# Nanobody recognition of a WSC domain-containing protein

The target is a WSC domain-containing protein from Elysia marginata.

Target sequence: MALWMGCYHSTGDADVFPNTGMVNLRSQIDWNLWKRVGHGEDIIKKCGEEALKKGVHNFGVEFYGECYFGNSPDYSQREVQTSDGCDQHCKWDVGGPDTMVIYNLVWDDRRKTQ

Starting nanobody, numbered sequentially along the chain: QVQLVESGGGSVQPGESLRLSCQASGRDFNLMIMAWYRQAPGKQRELVARILPPGVPTYGDSAWGRFTISRDNTRNTVYLQMTSLNVEDTAVYYCNGELKVFFFGLRSDEYWGRGTQVTVSS

A model of the two together, with the target as the first chain:
């Protein structure tokens, strides 16, 4: 289960996560899926699977499909707000140009009854 | 369903402080991004502060330096400590909770309280 942690201004991969382990999935984007469901579902899933394989709890998606990984993302980066004119760069629940959406992998207690 | 109930509003004079509380009922509070918004008469609702599930806060321009958001996940409660209040802070303050999670597709749930009035007047 991947918990959405917000959309942040990012000027490069080292701003939020270590510079190692970036995976570029932009060529795998199904844009028709995104238009149908309203978010980057396939990329979020694939980046989450890659984070699990790497044994880390967090991933970030920048520029629609560039995945970054780690356990200690730097949330001190400025969060994108409507007033700064960059909110369109976050509308797919993944980052766009110079923005990154951060996800936290958690185990899902909701698979249990109740 | 999650229900949010605000408390702690009231009337104060400029320079005074108030502490708002928001009690959440239901499951998943510890996974929610919580926030305080406010709306003054004739104005758009604006973000005051947000707090991530692990406790990392962010602040809107109106609150920076004067207000502190915090959360207690064992009591399902979020707080807004407001200091150095002025007449421009007069508004209804709303508690907001957002759960956005990917698990076999994206689920996004958002909850609003009914609001608590804060009035600052000399």
């Amino acid at each position: 289960m991947a918990l959405w942690m917000g959309c942040y201004h990012s000027t490069g991969d080292a701003d939020v996560f270590p510079n190692t382990g970036m995976v570029n999935l932009r060529s795998q984007i199904d844009w028709n899926l995104w238009k149908r469901v309203g978010h980057g579902e396939d990329i979020i899933k694939k980046c989450g699977e890659e984070a699990l394989k790497k044994g880390v709890h967090n991933f970030g998606v920048e520029f629609y499909g560039e995945c970054y990984f780690g356990n200690s993302p730097d949330y001190s980066q400025r969060e994108v707000q409507t007033s700064d004119g960059c909110d369109q760069h976050c509308k797919w629940d993944v980052g766009g140009p110079d923005t990154m959406v951060i996800y936290n992998l958690v185990w899902d207690d909701r698979r249990k009854t109740q | 369903q999650v229900q949010l109930v605000e408390s702690g509003g009231g009337s104060v004079q400029p320079g005074e402080s108030l502490r708002l509380s928001c009690q959440a009922s239901g499951r998943d509070f510890n996974l929610m991004i919580m926030a305080w918004y406010r709306q003054a008469p004739g104005k758009q609702r604006e973000l005051v502060a947000r707090i991530l599930p692990p406790g990392v806060p962010t602040y809107g321009d109106s609150a920076w330096g004067r207000f502190t958001i915090s959360r207690d996940n064992t009591r399902n409660t979020v707080y807004l400590q407001m200091t150095s209040l002025n007449v421009e802070d007069t508004a209804v303050y709303y508690c907001n909770g957002e759960l956005k999670v990917f698990f076999f597709g994206l689920r996004s749930d958002e909850y609003w309280g009914r609001g608590t009035q804060v009035t600052v007047s000399s």

All structures and outcomes described here are model predictions, and none has been checked by experiment.

1. With F103Y and L106I in CDR3, predicted binding is unchanged, and the starting design remains the incumbent. Binder F103 lies against target M1, D108 and R111, whereas tyrosine keeps only M1. Isoleucine at 106 retains leucine's contact with target H39 and adds D93. The changes may offset each other, or both may matter little.

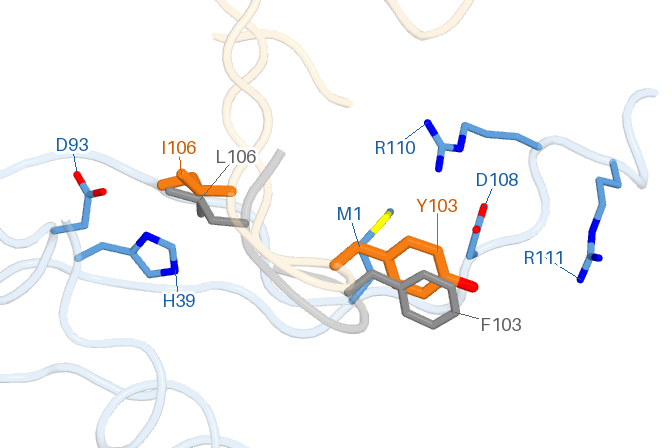
F103Y and L106I near target M1, H39, D93 and R111, with old side chains gray, new ones orange and target residues blue. The close-ups each come from a single predicted structure, whose polar contacts are dashed; the text goes by what most predictions agree on, which may be fewer bonds.

2. D28Y in CDR1, with R50K and L52Q in CDR2, reduces predicted binding. Position 28 only grazes the target with either side chain. Lysine at 50 keeps the positive charge but not the salt bridge to target E79, and glutamine at 52 trades leucine's hydrophobic contacts with target M5 and Y75 for W4. The binder shifts, also breaking the salt bridge from its K100 to target D93.

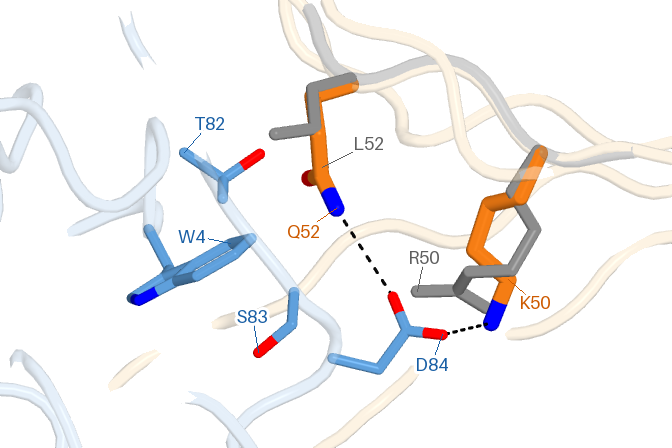
L52Q and R50K near target W4, T82, S83 and D84, with the old binder laid onto the new pose.

3. The CDR3 edits F102R, F103N and R107S bring a large predicted loss. In the incumbent, F102 rests on the target helix at E41, I44 and K45 while its backbone hydrogen-bonds to target A2. The variant cannot be placed reliably. Replacing both aromatic rings with polar groups probably outweighs any relief from removing binder R107, a like charge near target R110.

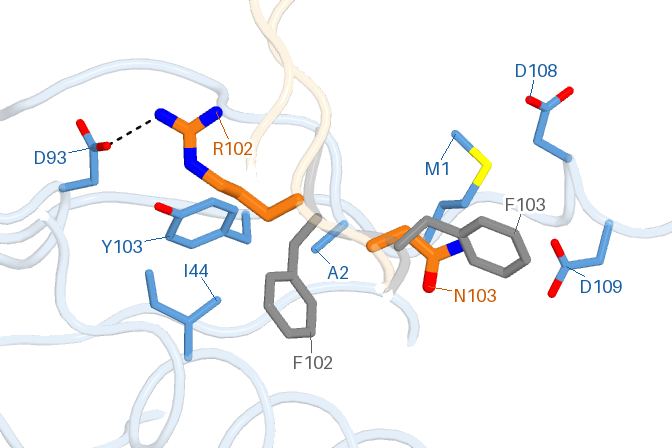
F102R and F103N with target M1, A2, I44 and D108.

4. Pairing D28Y with L52K gives a predicted loss. Y28 makes no lasting contact. K52 still reaches target M5 and forms a salt bridge to E79, but gives up Y75, while binder I33 loses M5. An exposed ion pair may be poor compensation for hydrophobic packing.

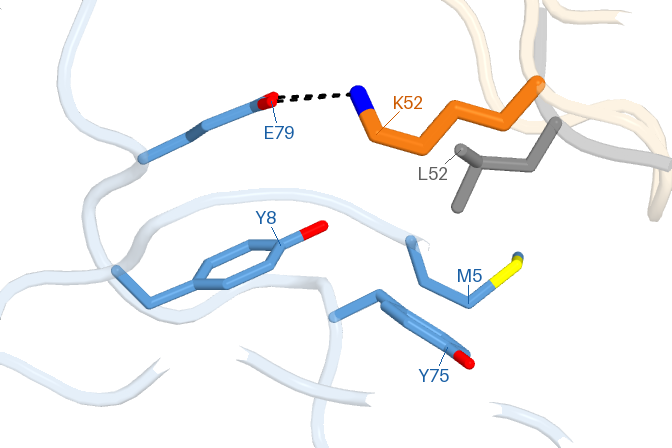
L52K with target M5, Y8, Y75 and E79.

5. G105R and L106I in CDR3 improve predicted binding, and this design becomes the incumbent. I106 keeps target H39, adds I44 and makes a backbone hydrogen bond to E41. R105, like the glycine before it, only brushes target E41. The branched isoleucine may seat the loop against the helix, but it brought no gain alongside F103Y, so the credit belongs to the pair.

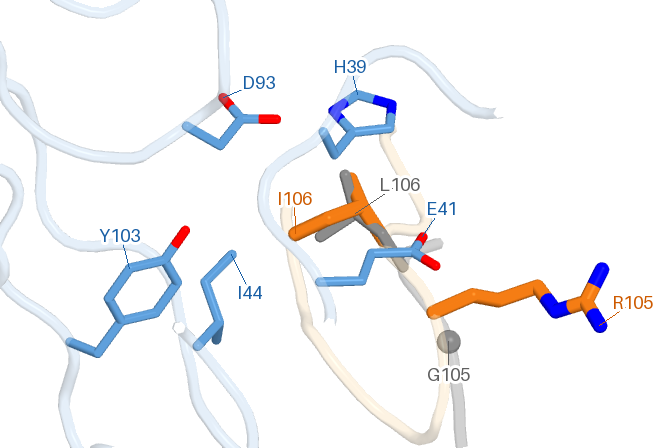
L106I and G105R with target H39, E41 and I44.

6. Predicted binding is greatly reduced by I33Y in CDR1 and L52D in CDR2. Binder I33 normally covers W4 and M5 on the target's N-terminal strand, with L52 on the same nonpolar patch. No dependable pose emerges, plausibly because a bulky ring crowds this patch and a carboxylate is costly to bury there.

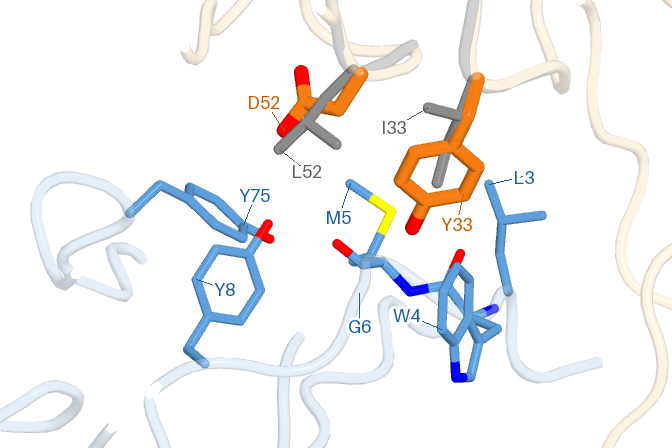
I33Y and L52D near target W4, M5 and Y75, with the variant laid onto the earlier design's pose.

7. R50I with F102D also produces a large predicted loss. The first edit removes the salt bridge to target E79, and the second puts an acid where the ring met target I44 and the acidic E41. The binder's placement becomes uncertain, so poor burial and charge repulsion are only likely explanations.

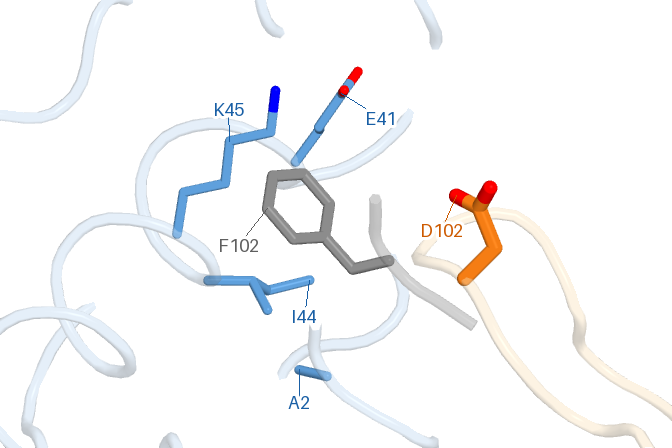
F102D with target A2, E41, I44 and K45.

8. D28N, R50T and the CDR3 edit E110N yield a predicted gain and a new incumbent. N28 stays clear of the target, and N110 merely skims target S83. T50 abandons the salt bridge to target E79, and binder T58 loses its hydrogen bond to the same residue. The contacts do not explain the gain, but they show that this salt bridge is dispensable.

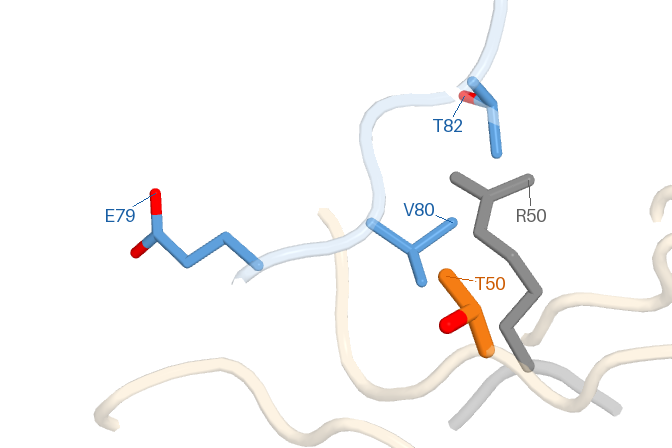
R50T with target E79, V80 and T82.

9. With F102Y and I106T, predicted binding is sharply reduced. In the incumbent, both binder positions meet target E41 and I44. Each edit introduces a hydroxyl, and threonine also offers less nonpolar surface. The complex is no longer modelled with confidence, suggesting that the helix favors hydrocarbon partners.

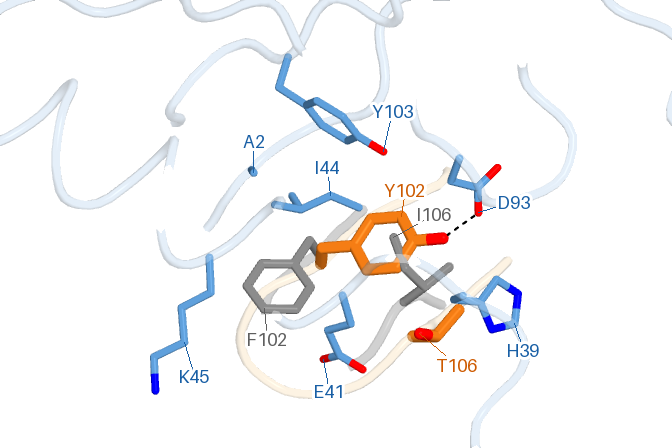
F102Y and I106T with target H39, E41, I44 and K45.

10. T50R and P53L in CDR2, together with F102Y, reduce predicted binding. The restored arginine only grazes target W4, and L53 adds target L3 to proline's contact with M5. Y102 keeps the backbone bond to target A2 and the contacts with I44 and K45, but loses E41. The pose shifts, separating binder I33 from target M5 and binder L52 from target Y75; any of the edits could be responsible.

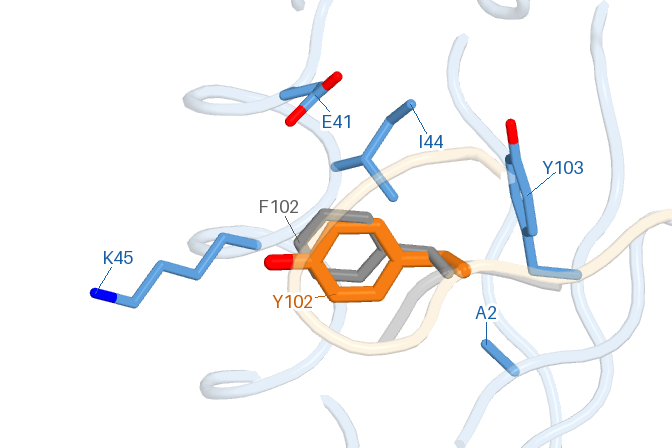
F102Y with target A2, E41, I44 and K45.

11. A large predicted loss follows L52W and I106L, and no reliable pose is found. Tryptophan may be too bulky for leucine's place beside target Y75. Leucine at 106 was tolerated in the starting design, although there it lacked isoleucine's contacts with target E41 and I44.

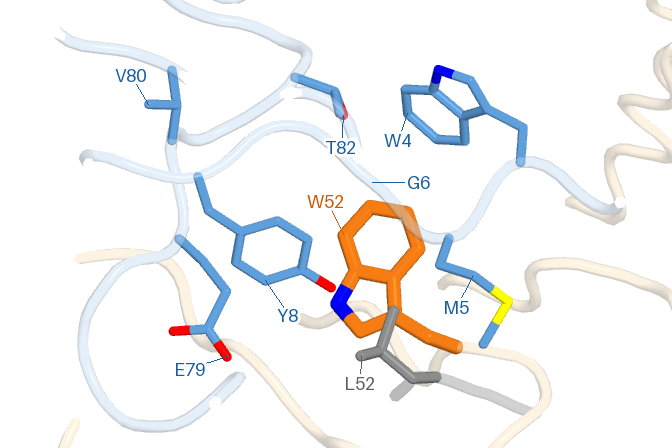
L52W with target W4, M5, G6 and Y8.

12. The CDR3 edits E98L, K100I and V101I greatly reduce predicted binding. In the incumbent, E98 hydrogen-bonds to target S83, K100 pairs its backbone with target W4 and its charge with D93, and V101 lies against target M1 and L3. The variant has no trustworthy placement. Aliphatic side chains cannot supply the polar bonds of E98 and K100, which probably contributes.

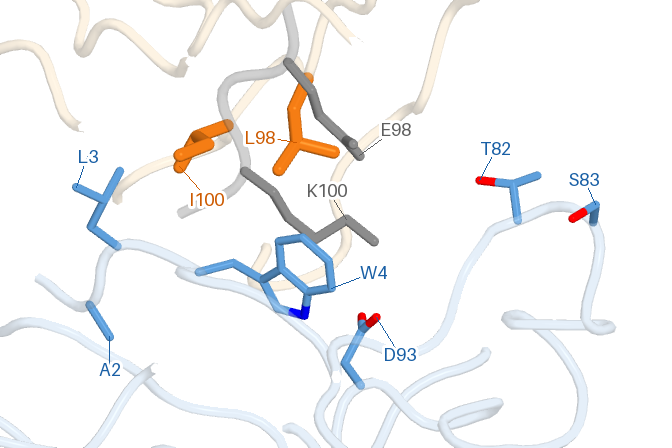
K100I and E98L with target W4, S83 and D93.

13. E98D with F102V carries a large predicted loss. The shorter aspartate loses the hydrogen bond to target S83. Valine preserves the backbone bond to target A2 and still meets I44 and K45, but not E41. The binder shifts, and a new backbone bond from its F104 to target K45 does not compensate. Reach appears to matter even when chemical class is conserved.

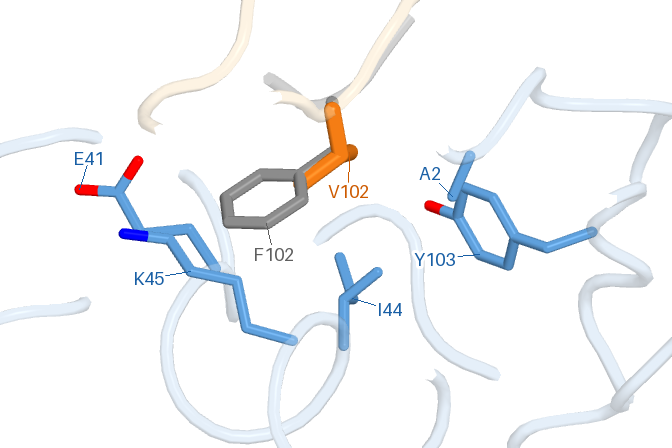
F102V with target A2, E41, I44 and K45.

14. Predicted binding is much reduced with P53I and I106Q. I53 touches target L3 as well as M5. Q106 hydrogen-bonds to target H39 but relinquishes I44 and the backbone bond to E41. As with P53L, the pose moves and binder I33 and L52 lose target M5 and Y75, respectively, hinting that proline helps hold CDR2 in shape.

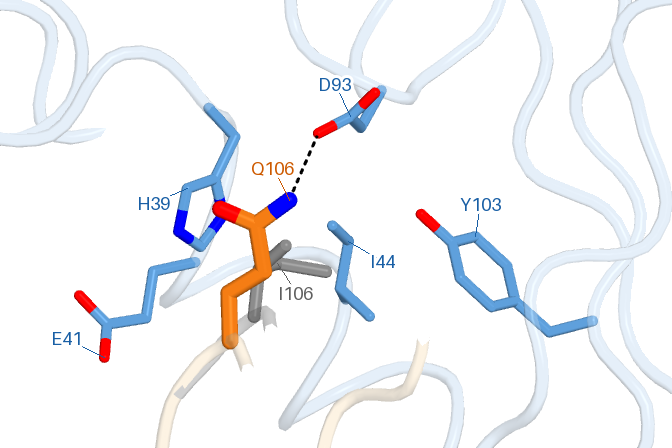
I106Q with target H39, E41 and I44.

15. L31F in CDR1 and R107I in CDR3 improve predicted binding, making this design the incumbent. F31 keeps leucine's partner, target L3, and offers it a broader nonpolar face. Position 107 has no stable contact before or after. Elsewhere, binder I33 and L52 gain target R78, and framework L47 gains target V80. The benefit may lie in this wider footprint, though neither edit is isolated.

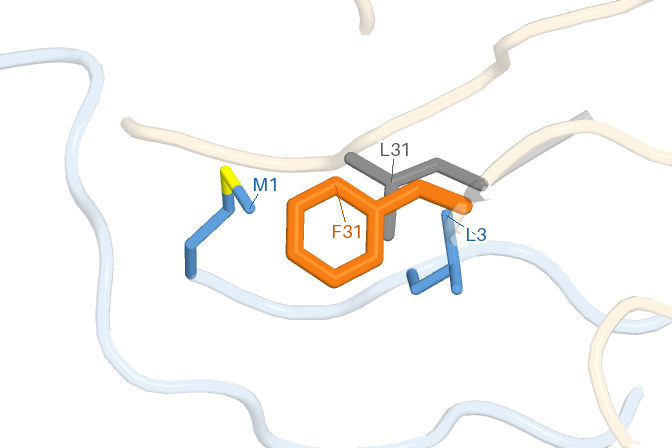
L31F with target M1 and L3.

16. T50R, combined with F104G and S108I in CDR3, gives a predicted loss. T50 lightly touches target R78 and V80, whereas arginine finds no steady partner. Binder position 104 still only skims target E41, and binder position 108 remains free. The pose shifts, costing binder I33, L47 and L52 their contacts with target R78, V80 and Y75, respectively. Arginine's bulk or glycine's flexibility could be the cause.

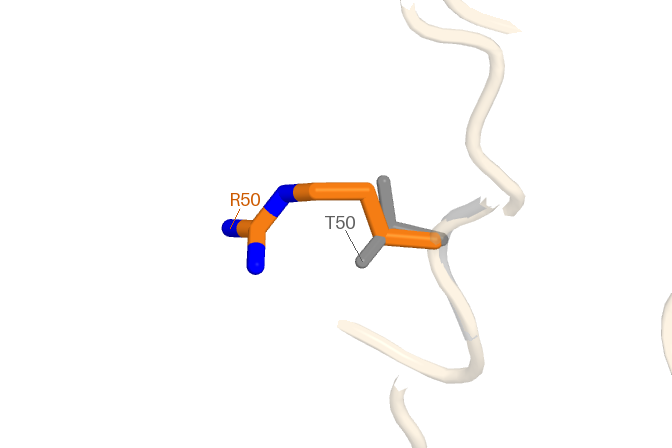
T50R, with the old binder laid onto the new pose and no target residue close enough to be drawn.

17. F103V, R105G and D109E in CDR3 strongly reduce predicted binding. Binder F103 spans target M1 and R111, but valine scarcely reaches M1. G105 and E109 make only glancing contact with target E41 and R110, respectively. The binder moves, losing the same contacts with target R78, V80 and Y75 as in the previous design. The missing ring is the clearest local change.

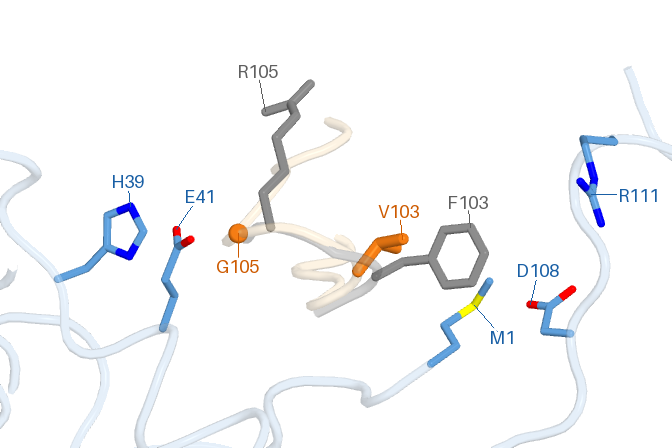
F103V and R105G with target M1, E41 and R111.

18. T50R with F103V results in a large predicted loss. R50 regains its salt bridge to target E79, but V103 holds only target M1, and the shifted binder loses its packing against target R78 and V80. Since tyrosine at 103 also lost target R111 without a net penalty, ring size may matter more than that particular contact.

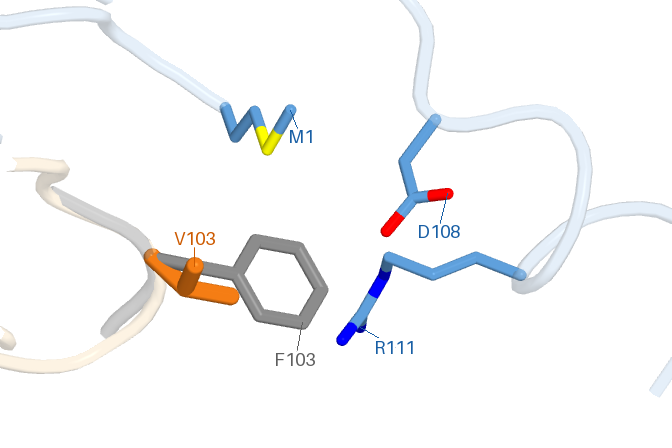
F103V with target M1, D108 and R111.

19. With F102V and I107D, predicted binding is again greatly reduced. V102 keeps target A2 and I44 and picks up target Y103, but loses E41 and K45. D107 has no lasting partner. The pose shifts, and packing against target R78, V80 and Y75 is lost, consistent with a small side chain at 102 failing to anchor the loop.

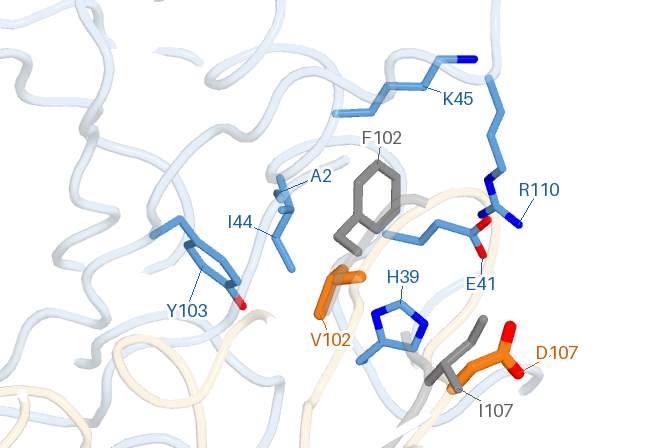
F102V and I107D with target A2, E41, I44, K45 and Y103.

Design 15 is the best overall, with a confidently modelled interface and a large predicted gain over the start. It carries D28N, L31F, R50T, G105R, L106I, R107I and E110N.

Final sequence: QVQLVESGGGSVQPGESLRLSCQASGRNFNFMIMAWYRQAPGKQRELVATILPPGVPTYGDSAWGRFTISRDNTRNTVYLQMTSLNVEDTAVYYCNGELKVFFFRIISDNYWGRGTQVTVSS

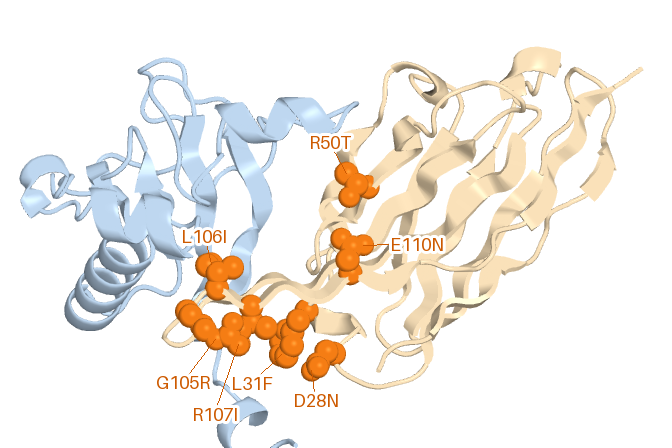
The whole final complex, with the target pale blue, the binder pale orange and side chains that differ from the start shown as orange spheres.

The predictions favor a binder whose CDR3 pairs with the target's N-terminal strand and covers the neighboring helix. Binder K100 and F102 supply the backbone bonds to target W4 and A2, with lysine's charge meeting target D93. The helix appears to want phenylalanine at binder position 102 and isoleucine at 106, while target M1 suits an aromatic ring at 103. Nonpolar binder residues F31, I33, V101, P53 and P54 cover the strand, and L47, L52 and V56 extend the interface over target Y75, R78 and V80, with a small threonine favored at 50.

Because edits always came in groups, the cautions rest on recurring patterns. The predictions disfavor replacing binder F102, L52 or P53, shrinking 103, making 106 polar, or disturbing the polar bonds of E98 and K100. They also argue against trading nonpolar packing for a salt bridge to target E79.